Mutations in a minibinder against a Prevotellaceae lipocalin-like protein

The target is a lipocalin-like domain-containing protein from Prevotellaceae.

Target sequence: MKKIVYIVLAVIFIISCSKGRDVKQLIAGDSCQYWYVLTPDSEGKTKYYYYFNRSGKWIALEESYRDQKIRLPEMDDVICEPTWMLRNDTVISMGGLDRSLEIVNDTFLIITTDKYHWTDTLYKVTNPHLLKKLQEVKIP

Starting binder sequence: DEEKEKAIEKIERLLDRAIERYGPEDAKPLKEFKEDIIEYLKNSDVDPRPFFFSVVQFIRRVRDDR

A model of the two together, with the target as the first chain:
């Protein structure tokens, strides 16, 4: 009898602790965060990284396979700041498009732009050398 | 309004330049995307300006698929 009560209380406690996940903190960290973006057709070509910050800025950075330098995308006619926001824990708006967000774990996200059948797998960038390289790019 | 039409024109011009650069066979996904996004922006109350970066992203994805 008492063991069943302890099991039930433990389950309730675990459920309560898993509530209140801060998805914005997961995506943007304390101020900003970088994610390596894997697309189905990116094999051996340009590498992509998403920058997210807590003020709602999103930038897709490119690493050239030719010189390994990371750059902002070429934008001759920039007309606004790139933005992101959460509609809820499963919908993220990025560049005006609502996208499905799946949190696999703290370092692994799947973002699907359902309308255009686009799936991105995002891996949190934690490598210090890569982070330094990314951080050298001035975000506008 | 005037600002909305200007932003839509810039997005349309961006897509047109990419379509011309890629050629008719490779640009098929861009042409389909252009028709869809321009119609959406013209027929809704949404601010078109944030879409600039989604358009840039899509152009780059079509480039990488070539």
């Amino acid at each position: 009898m008492k063991k069943i009560v302890y099991i039930v209380l433990a389950v309730i406690f675990i459920i309560s602790c898993s509530k209140g996940r801060d998805v914005k903190q997961l995506i943007a960290g304390d101020s900003c965060q970088y994610w390596y973006v894997l697309t189905p057709d990116s094999e051996g070509k340009t590498k992509y990284y998403y920058y997210f910050n807590r003020s709602g800025k999103w930038i897709a950075l490119e690493e050239s396979y030719r010189d390994q330098k990371i750059r902002l995308p070429e934008m001759d006619d920039v007309i606004c700041e790139p933005t992101w926001m959460l509609r809820n824990d499963t919908v993220i708006s990025m560049g005006g498009l609502d996208r499905s967000l799946e949190i696999v774990n703290d370092t692994f996200l799947i973002i699907t732009t359902d309308k255009y059948h686009w799936t991105d797998t995002l891996y949190k960038v934690t490598n210090p050398h890569l982070l330094k390289k990314l951080q050298e790019v001035k975000i506008p | 309004d005037e600002e909305k039409e200007k932003a839509i024109e810039k997005i349309e011009r961006l897509l047109d330049r990419a379509i011309e650069r890629y050629g008719p066979e490779d640009a098929k996904p861009l042409k389909e995307f252009k028709e869809d996004i321009i119609e959406y922006l013209k027929n809704s109350d949404v601010d078109p300006r944030p879409f600039f970066f989604s358009v840039v992203q899509f152009i780059r994805r079509v480039r990488d698929d070539r």

All structures and effects described here are predictions, and none rests on a measurement.

V56Y, in helix 3 of the binder, leaves predicted binding essentially unchanged. V56 only grazes target P73, whereas the larger tyrosine lies against target P73 and M75 and hydrogen bonds to E62. Binder R49 also gains a salt bridge with target E81, but binder K10, R17 and F52 lose contacts with target D77 or I79. These changes may offset one another, and the starting design remains the reference.

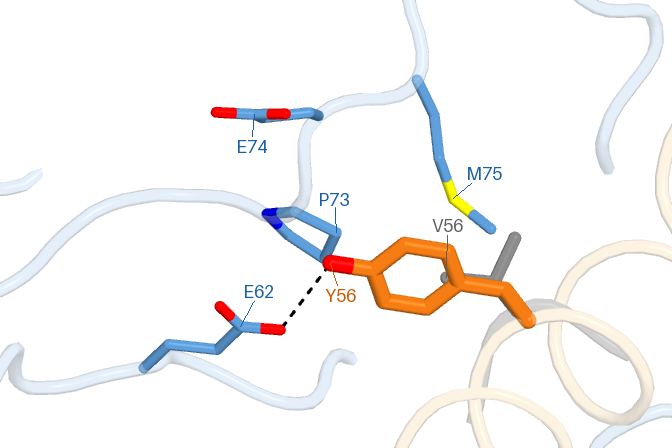
V56Y, with the old side chain in gray, the new one in orange and target E62, P73, E74 and M75 in blue. Here and below, any dashes link polar atoms that lie close in one sampled model; the discussion ignores those that don't recur across predictions.

R63P is predicted to weaken binding. Near the end of helix 3, R63 hydrogen bonds to target Y48 and forms a salt bridge with target E62. Proline can do neither and tends to disrupt helices. Either effect could matter, but the mutant cannot be placed reliably on the target.

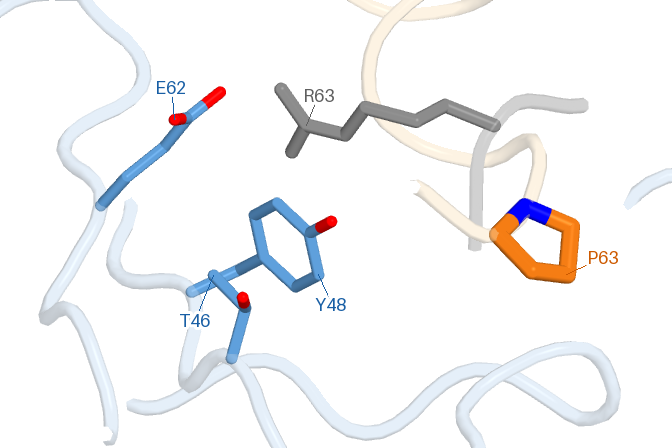
R63P beside target T46, Y48 and E62.

Predicted binding is also reduced by F51W. Early in helix 3, F51 rests on target G96 and L97. The larger indole may fit poorly so close to the target backbone, although the mutant complex is too uncertain to show this.

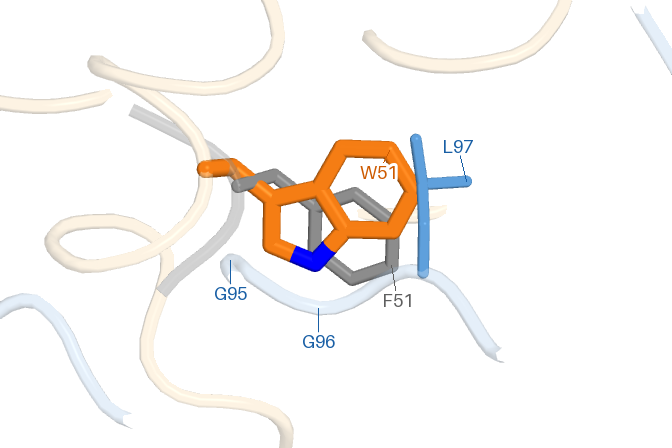
F51W beside target G95, G96 and L97.

The double mutant R61A+R63P has reduced predicted binding. In the reference, R61 of helix 3 hydrogen bonds to target Y50, lies against W118 and pairs with D120. Alanine lacks the reach and charge for these contacts, and no dependable binding mode emerges. Because R63P is unfavorable alone, the effect of R61A is unresolved.

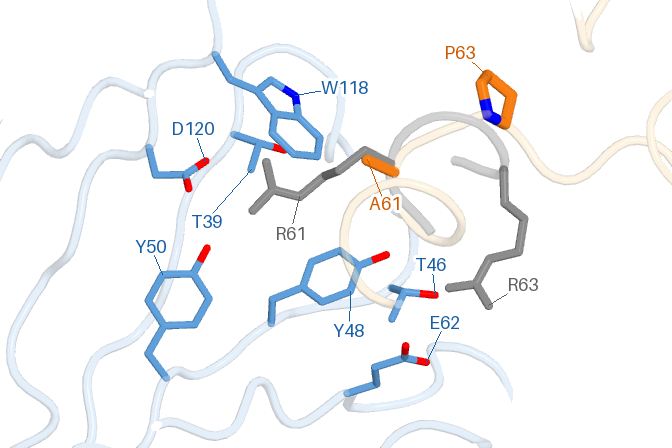
R61A+R63P overlaid on the reference pose, near target Y48, Y50, E62, W118 and D120.

R49F, at the start of helix 3, is predicted to weaken binding. The arginine lies along target I79 and C80, in a loop that also carries the acidic D77 and E81. A flexible, positive side chain plausibly suits this loop better than a rigid, neutral ring, though the position of the phenylalanine is uncertain.

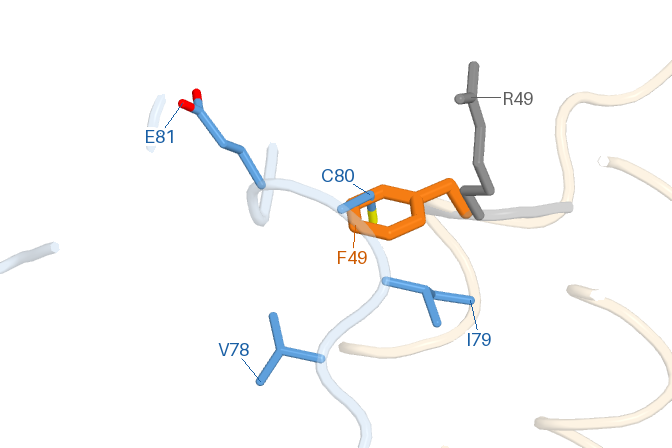
R49F overlaid on the reference pose, near target V78, I79, C80 and E81.

With R17N+D36E, predicted binding is reduced. R17 in helix 1 forms a salt bridge with target D77, while D36 in helix 2 pairs with target K115 and hydrogen bonds to Y116. Asparagine removes the first charge, and glutamate moves the second farther from the backbone. The mutant has no well-defined placement, and either change could be responsible.

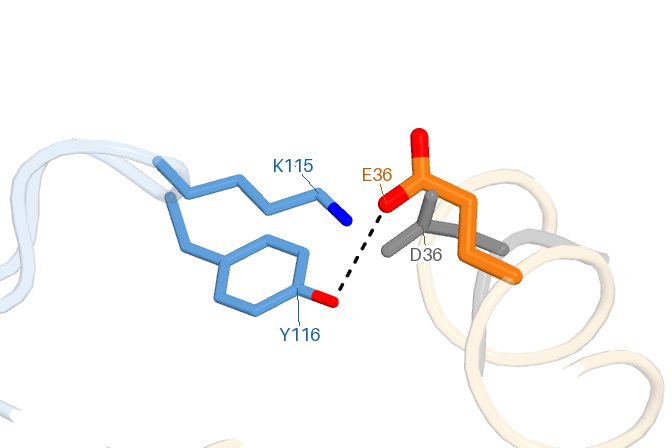
D36E beside target K115 and Y116.

K10I+R13N, both in helix 1, reduces predicted binding as well. K10 contacts target I79, and R13 is only marginally in touch with target D77. Removing two positive charges near this acidic loop may lessen electrostatic attraction, but there are no trustworthy mutant contacts to confirm it.

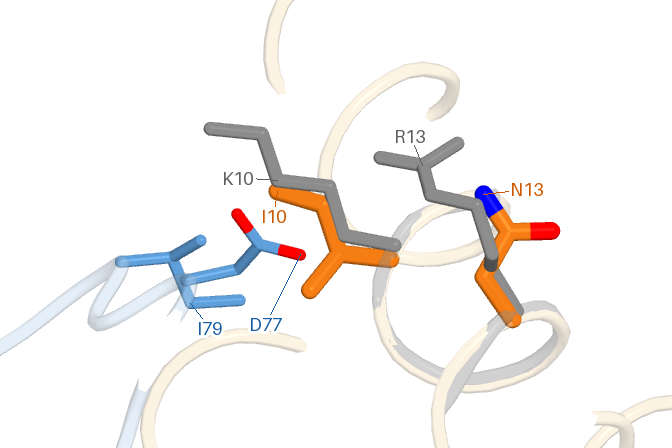
K10I+R13N overlaid on the reference pose, near target D77 and I79.

F52A+R63P is predicted to weaken binding. The ring of F52 in helix 3 covers target D77, V78 and I79, a surface that alanine is too small to span. The modelled complex is unreliable, and the unfavorable proline again obscures the effect of the accompanying mutation.

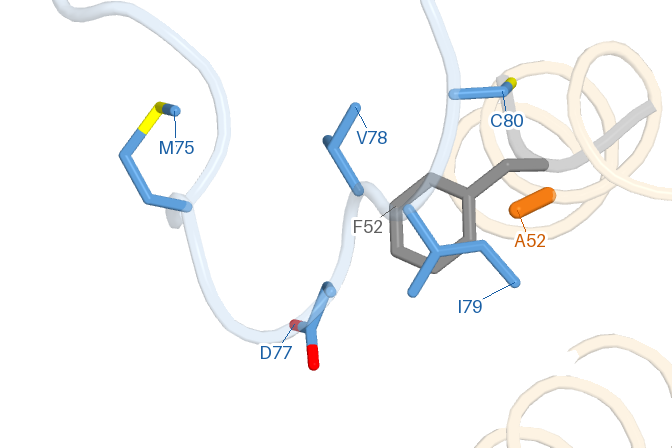
F52A beside target M75, D77, V78, I79 and C80.

Predicted binding is reduced for F33L+F53I. F33 in helix 2 touches target Y116, and F53 in helix 3 sits against target M75, E81 and P82. Both replacements stay hydrophobic but give up a flat ring, and isoleucine adds a branch next to the helix backbone. Altered shape at either site could explain the result, as the mutant's binding mode is unresolved.

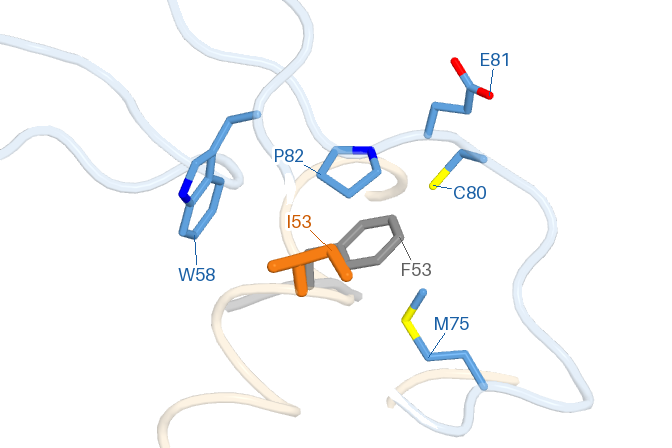
F53I beside target W58, M75, C80, E81 and P82.

With F53L+V56Y, predicted binding is greatly improved. L53 keeps the contact with target P82 but exchanges M75 and E81 for the target strand residues W58, I59 and A60. Y56 covers target E62, P73 and M75 and hydrogen bonds to E62 and the backbone of E74. As with V56Y alone, binder R49 gains a salt bridge with target E81, and contacts with target D77 and I79 are lost. Since V56Y alone is neutral, the gain depends on F53L, by itself or together with the tyrosine. Leucine may fit the strand better than phenylalanine while Y56 takes over target M75. This mutant becomes the reference.

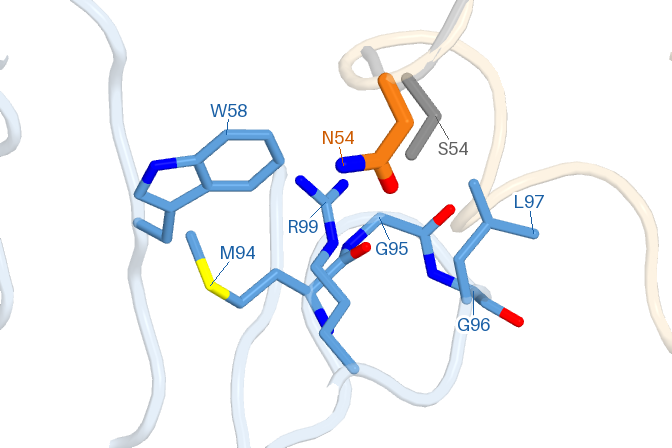
S54N overlaid on the reference pose, near target W58, M94, G95, G96, L97 and R99.



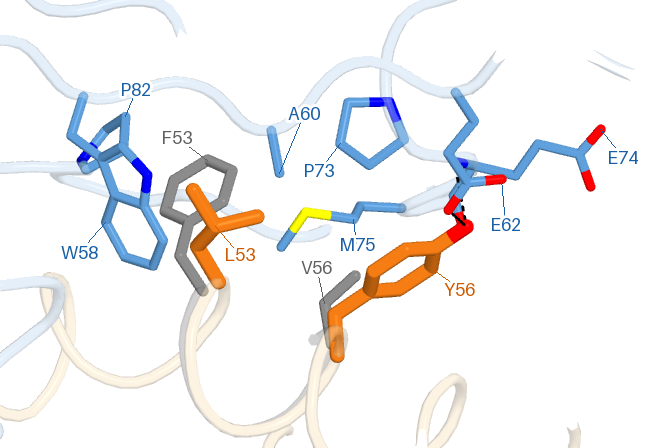
F53L+V56Y beside target W58, A60, E62, P73, E74, M75 and P82.

D36Q+S54N, made on the starting design just before F53L+V56Y, is predicted to weaken binding relative to that design. Glutamine removes the charge that pairs D36 with target K115. S54 in helix 3 hydrogen bonds to target R99 and to the backbone of target M94 and G95, in a close fit that may not admit asparagine. The mutant cannot be positioned with confidence, and neither mutation is isolated or carried forward.

On the F53L+V56Y reference, P50N reduces predicted binding. P50, early in helix 3, touches target E81 and G95. Asparagine keeps the G95 contact and adds hydrogen bonds to the side chain and backbone of target T83. However, binder S54 loses its bond to the backbone of target M94, and binder R49 and F52 lose packing against target E81 and I79, respectively. The rigid proline may hold the first turn of the helix in a shape that serves its neighbors.

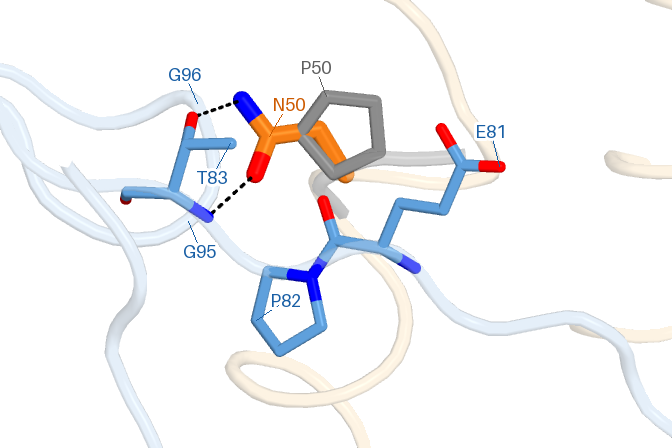
P50N beside target E81, P82, T83, G95 and G96.

F58L+R61G is predicted to weaken binding severely. Both helix 3 residues lie against target W118, and R61 also pairs with target D120. Leucine offers the indole less surface, while glycine removes a side chain and favors a less stable helix. No reliable complex is obtained, and the two effects cannot be separated.

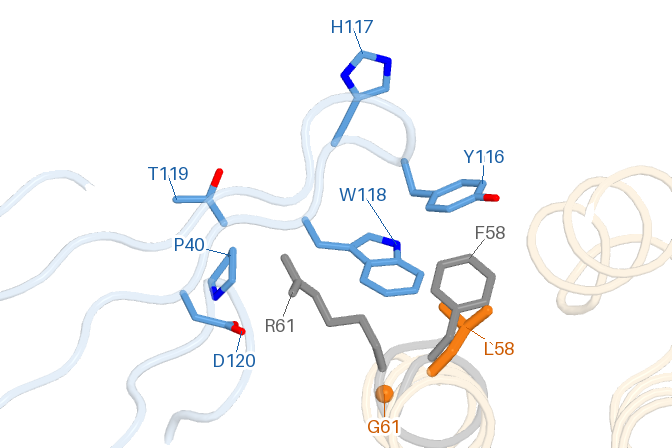
F58L+R61G overlaid on the reference pose, near target Y116, H117, W118 and D120.

Q57M improves predicted binding. In the middle of helix 3, Q57 hydrogen bonds to target Y50 and contacts W58 and A60. Methionine gives up that bond and settles against target Y48 and A60, suggesting that this largely aromatic patch prefers a flexible nonpolar side chain. Binder R60, R63 and D64 gain contacts with target Y48, T46 and K45, respectively, although binder Y56 loses its bond to target E74. The mutation joins the reference.

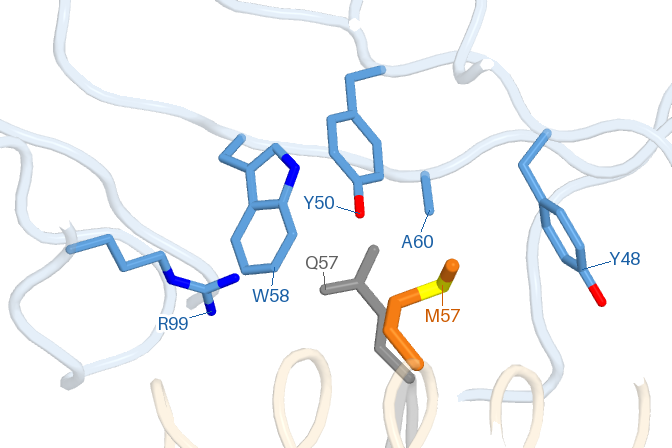
Q57M beside target Y48, Y50, W58, A60 and R99.

F52Y+R61K is predicted to strengthen binding. F52 contacts target I79 in the reference, whereas tyrosine lies across target M75, V78 and C80. K61 stays against target W118 but lacks the arginine's salt bridge with D120, and binder M57 now reaches target W58 and W118. Broader packing may outweigh the lost ion pair, though neither mutation can be credited separately. Both are carried forward.

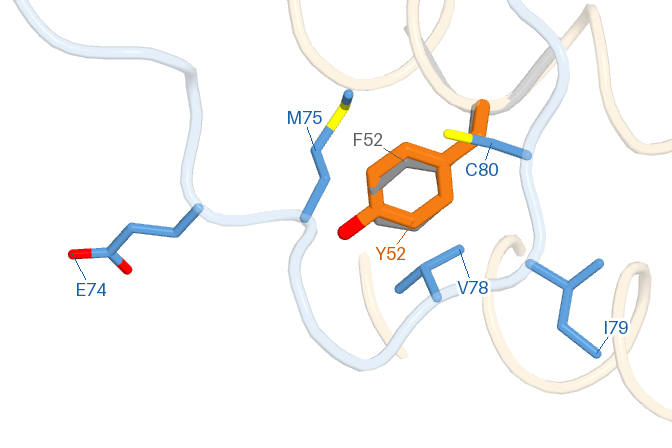
F52Y beside target E74, M75, V78, I79 and C80.

Predicted binding is sharply reduced by Y22R+P50N. Position 22 in helix 1 makes no persistent contact with the target as either residue. N50 again hydrogen bonds to target T83, while binder R49, S54 and M57 lose packing against target E81, G95 and W58, respectively. New contacts elsewhere, including a salt bridge from binder K61 to target D120, evidently do not compensate.

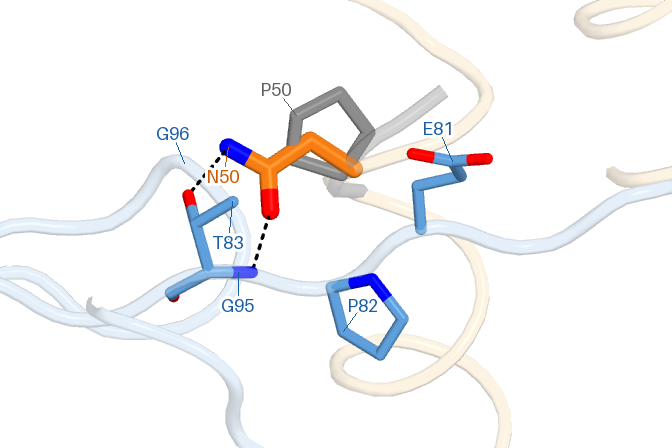
P50N with target E81, P82, T83, G95 and G96.

R60K makes no appreciable difference to predicted binding. At this helix 3 position, lysine keeps the contact with target Y48 but not the salt bridge with target E62, and binder D64 loses its hydrogen bond to Y48. These polar contacts appear to contribute little when a long, basic side chain remains in place. The reference keeps R60.

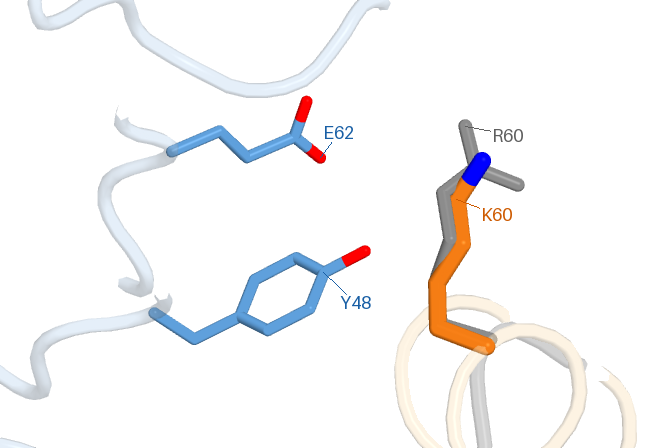
R60K beside target Y48 and E62.

For I11L+K61A, predicted binding is greatly reduced. I11 in helix 1 has no lasting target contact in the reference, whereas K61 lies along target W118. Shortening the lysine is a plausible cause, consistent with the other mutants that truncate position 61. Each of those also carries a second mutation, however, and this mutant's placement is uncertain, so an effect of I11L on the binder's fold remains possible.

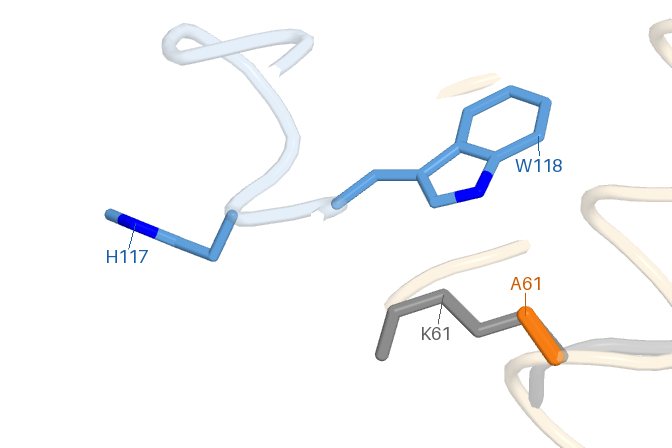
K61A overlaid on the reference pose, near target H117 and W118.

P50N alone, on the current reference, is predicted to weaken binding. Asparagine retains the proline's contact with target G95 and bonds to T83, but binder M57, R60 and D64 lose interactions with target W58, E62 and Y48, respectively. Again the new hydrogen bonds seem to be worth less than the proline. The reduction is smaller than for Y22R+P50N, which suggests that Y22R adds a cost that direct target contacts do not explain.

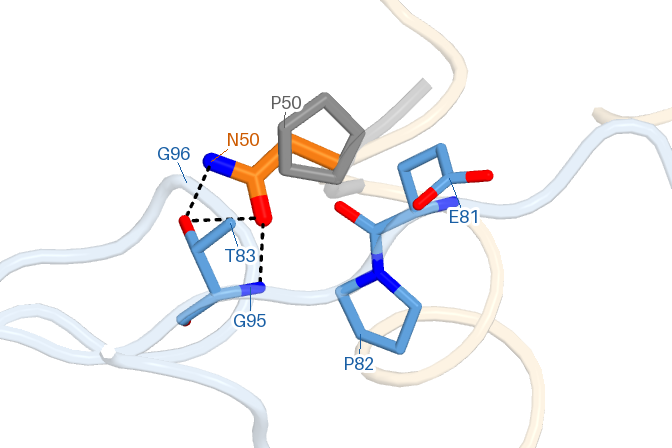
P50N near target E81, P82, T83, G95 and G96.

The best design overall carries F52Y+F53L+V56Y+Q57M+R61K. Its predicted binding is greatly improved over the start, and its interface is modelled with confidence.

Final binder sequence: DEEKEKAIEKIERLLDRAIERYGPEDAKPLKEFKEDIIEYLKNSDVDPRPFYLSVYMFIRKVRDDR

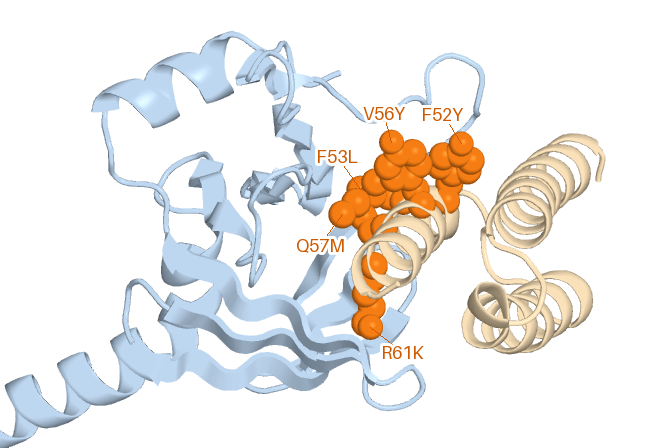
The final complex, with the target in pale blue, the binder in pale orange and the side chains that differ from the start as orange spheres.

The predictions favor a binder that engages this target mainly through helix 3, with a nonpolar center. Leucine at position 53 and methionine at 57 suit the strand surface around target W58 and A60. Tyrosines at 52 and 56, each adopted with a partner mutation, cover the target loop from P73 to C80, and Y56 also bonds to target E62. Binder F51 rests on target G96 and L97, while F58 and a long side chain at 61 cover target W118, with no apparent need for a salt bridge to target D120. Around this center, the favored design keeps R49 beside target E81, proline at 50, a small hydrogen-bonding serine at 54, arginine or lysine at 60, and F33 and D36 against target Y116 and K115.

The predictions disfavor phenylalanine at binder position 49, asparagine at 50, tryptophan at 51 and proline at 63. Less directly, because the evidence comes from double mutants, they also argue against truncating position 61, replacing Y22 with arginine and removing positive charges from helix 1.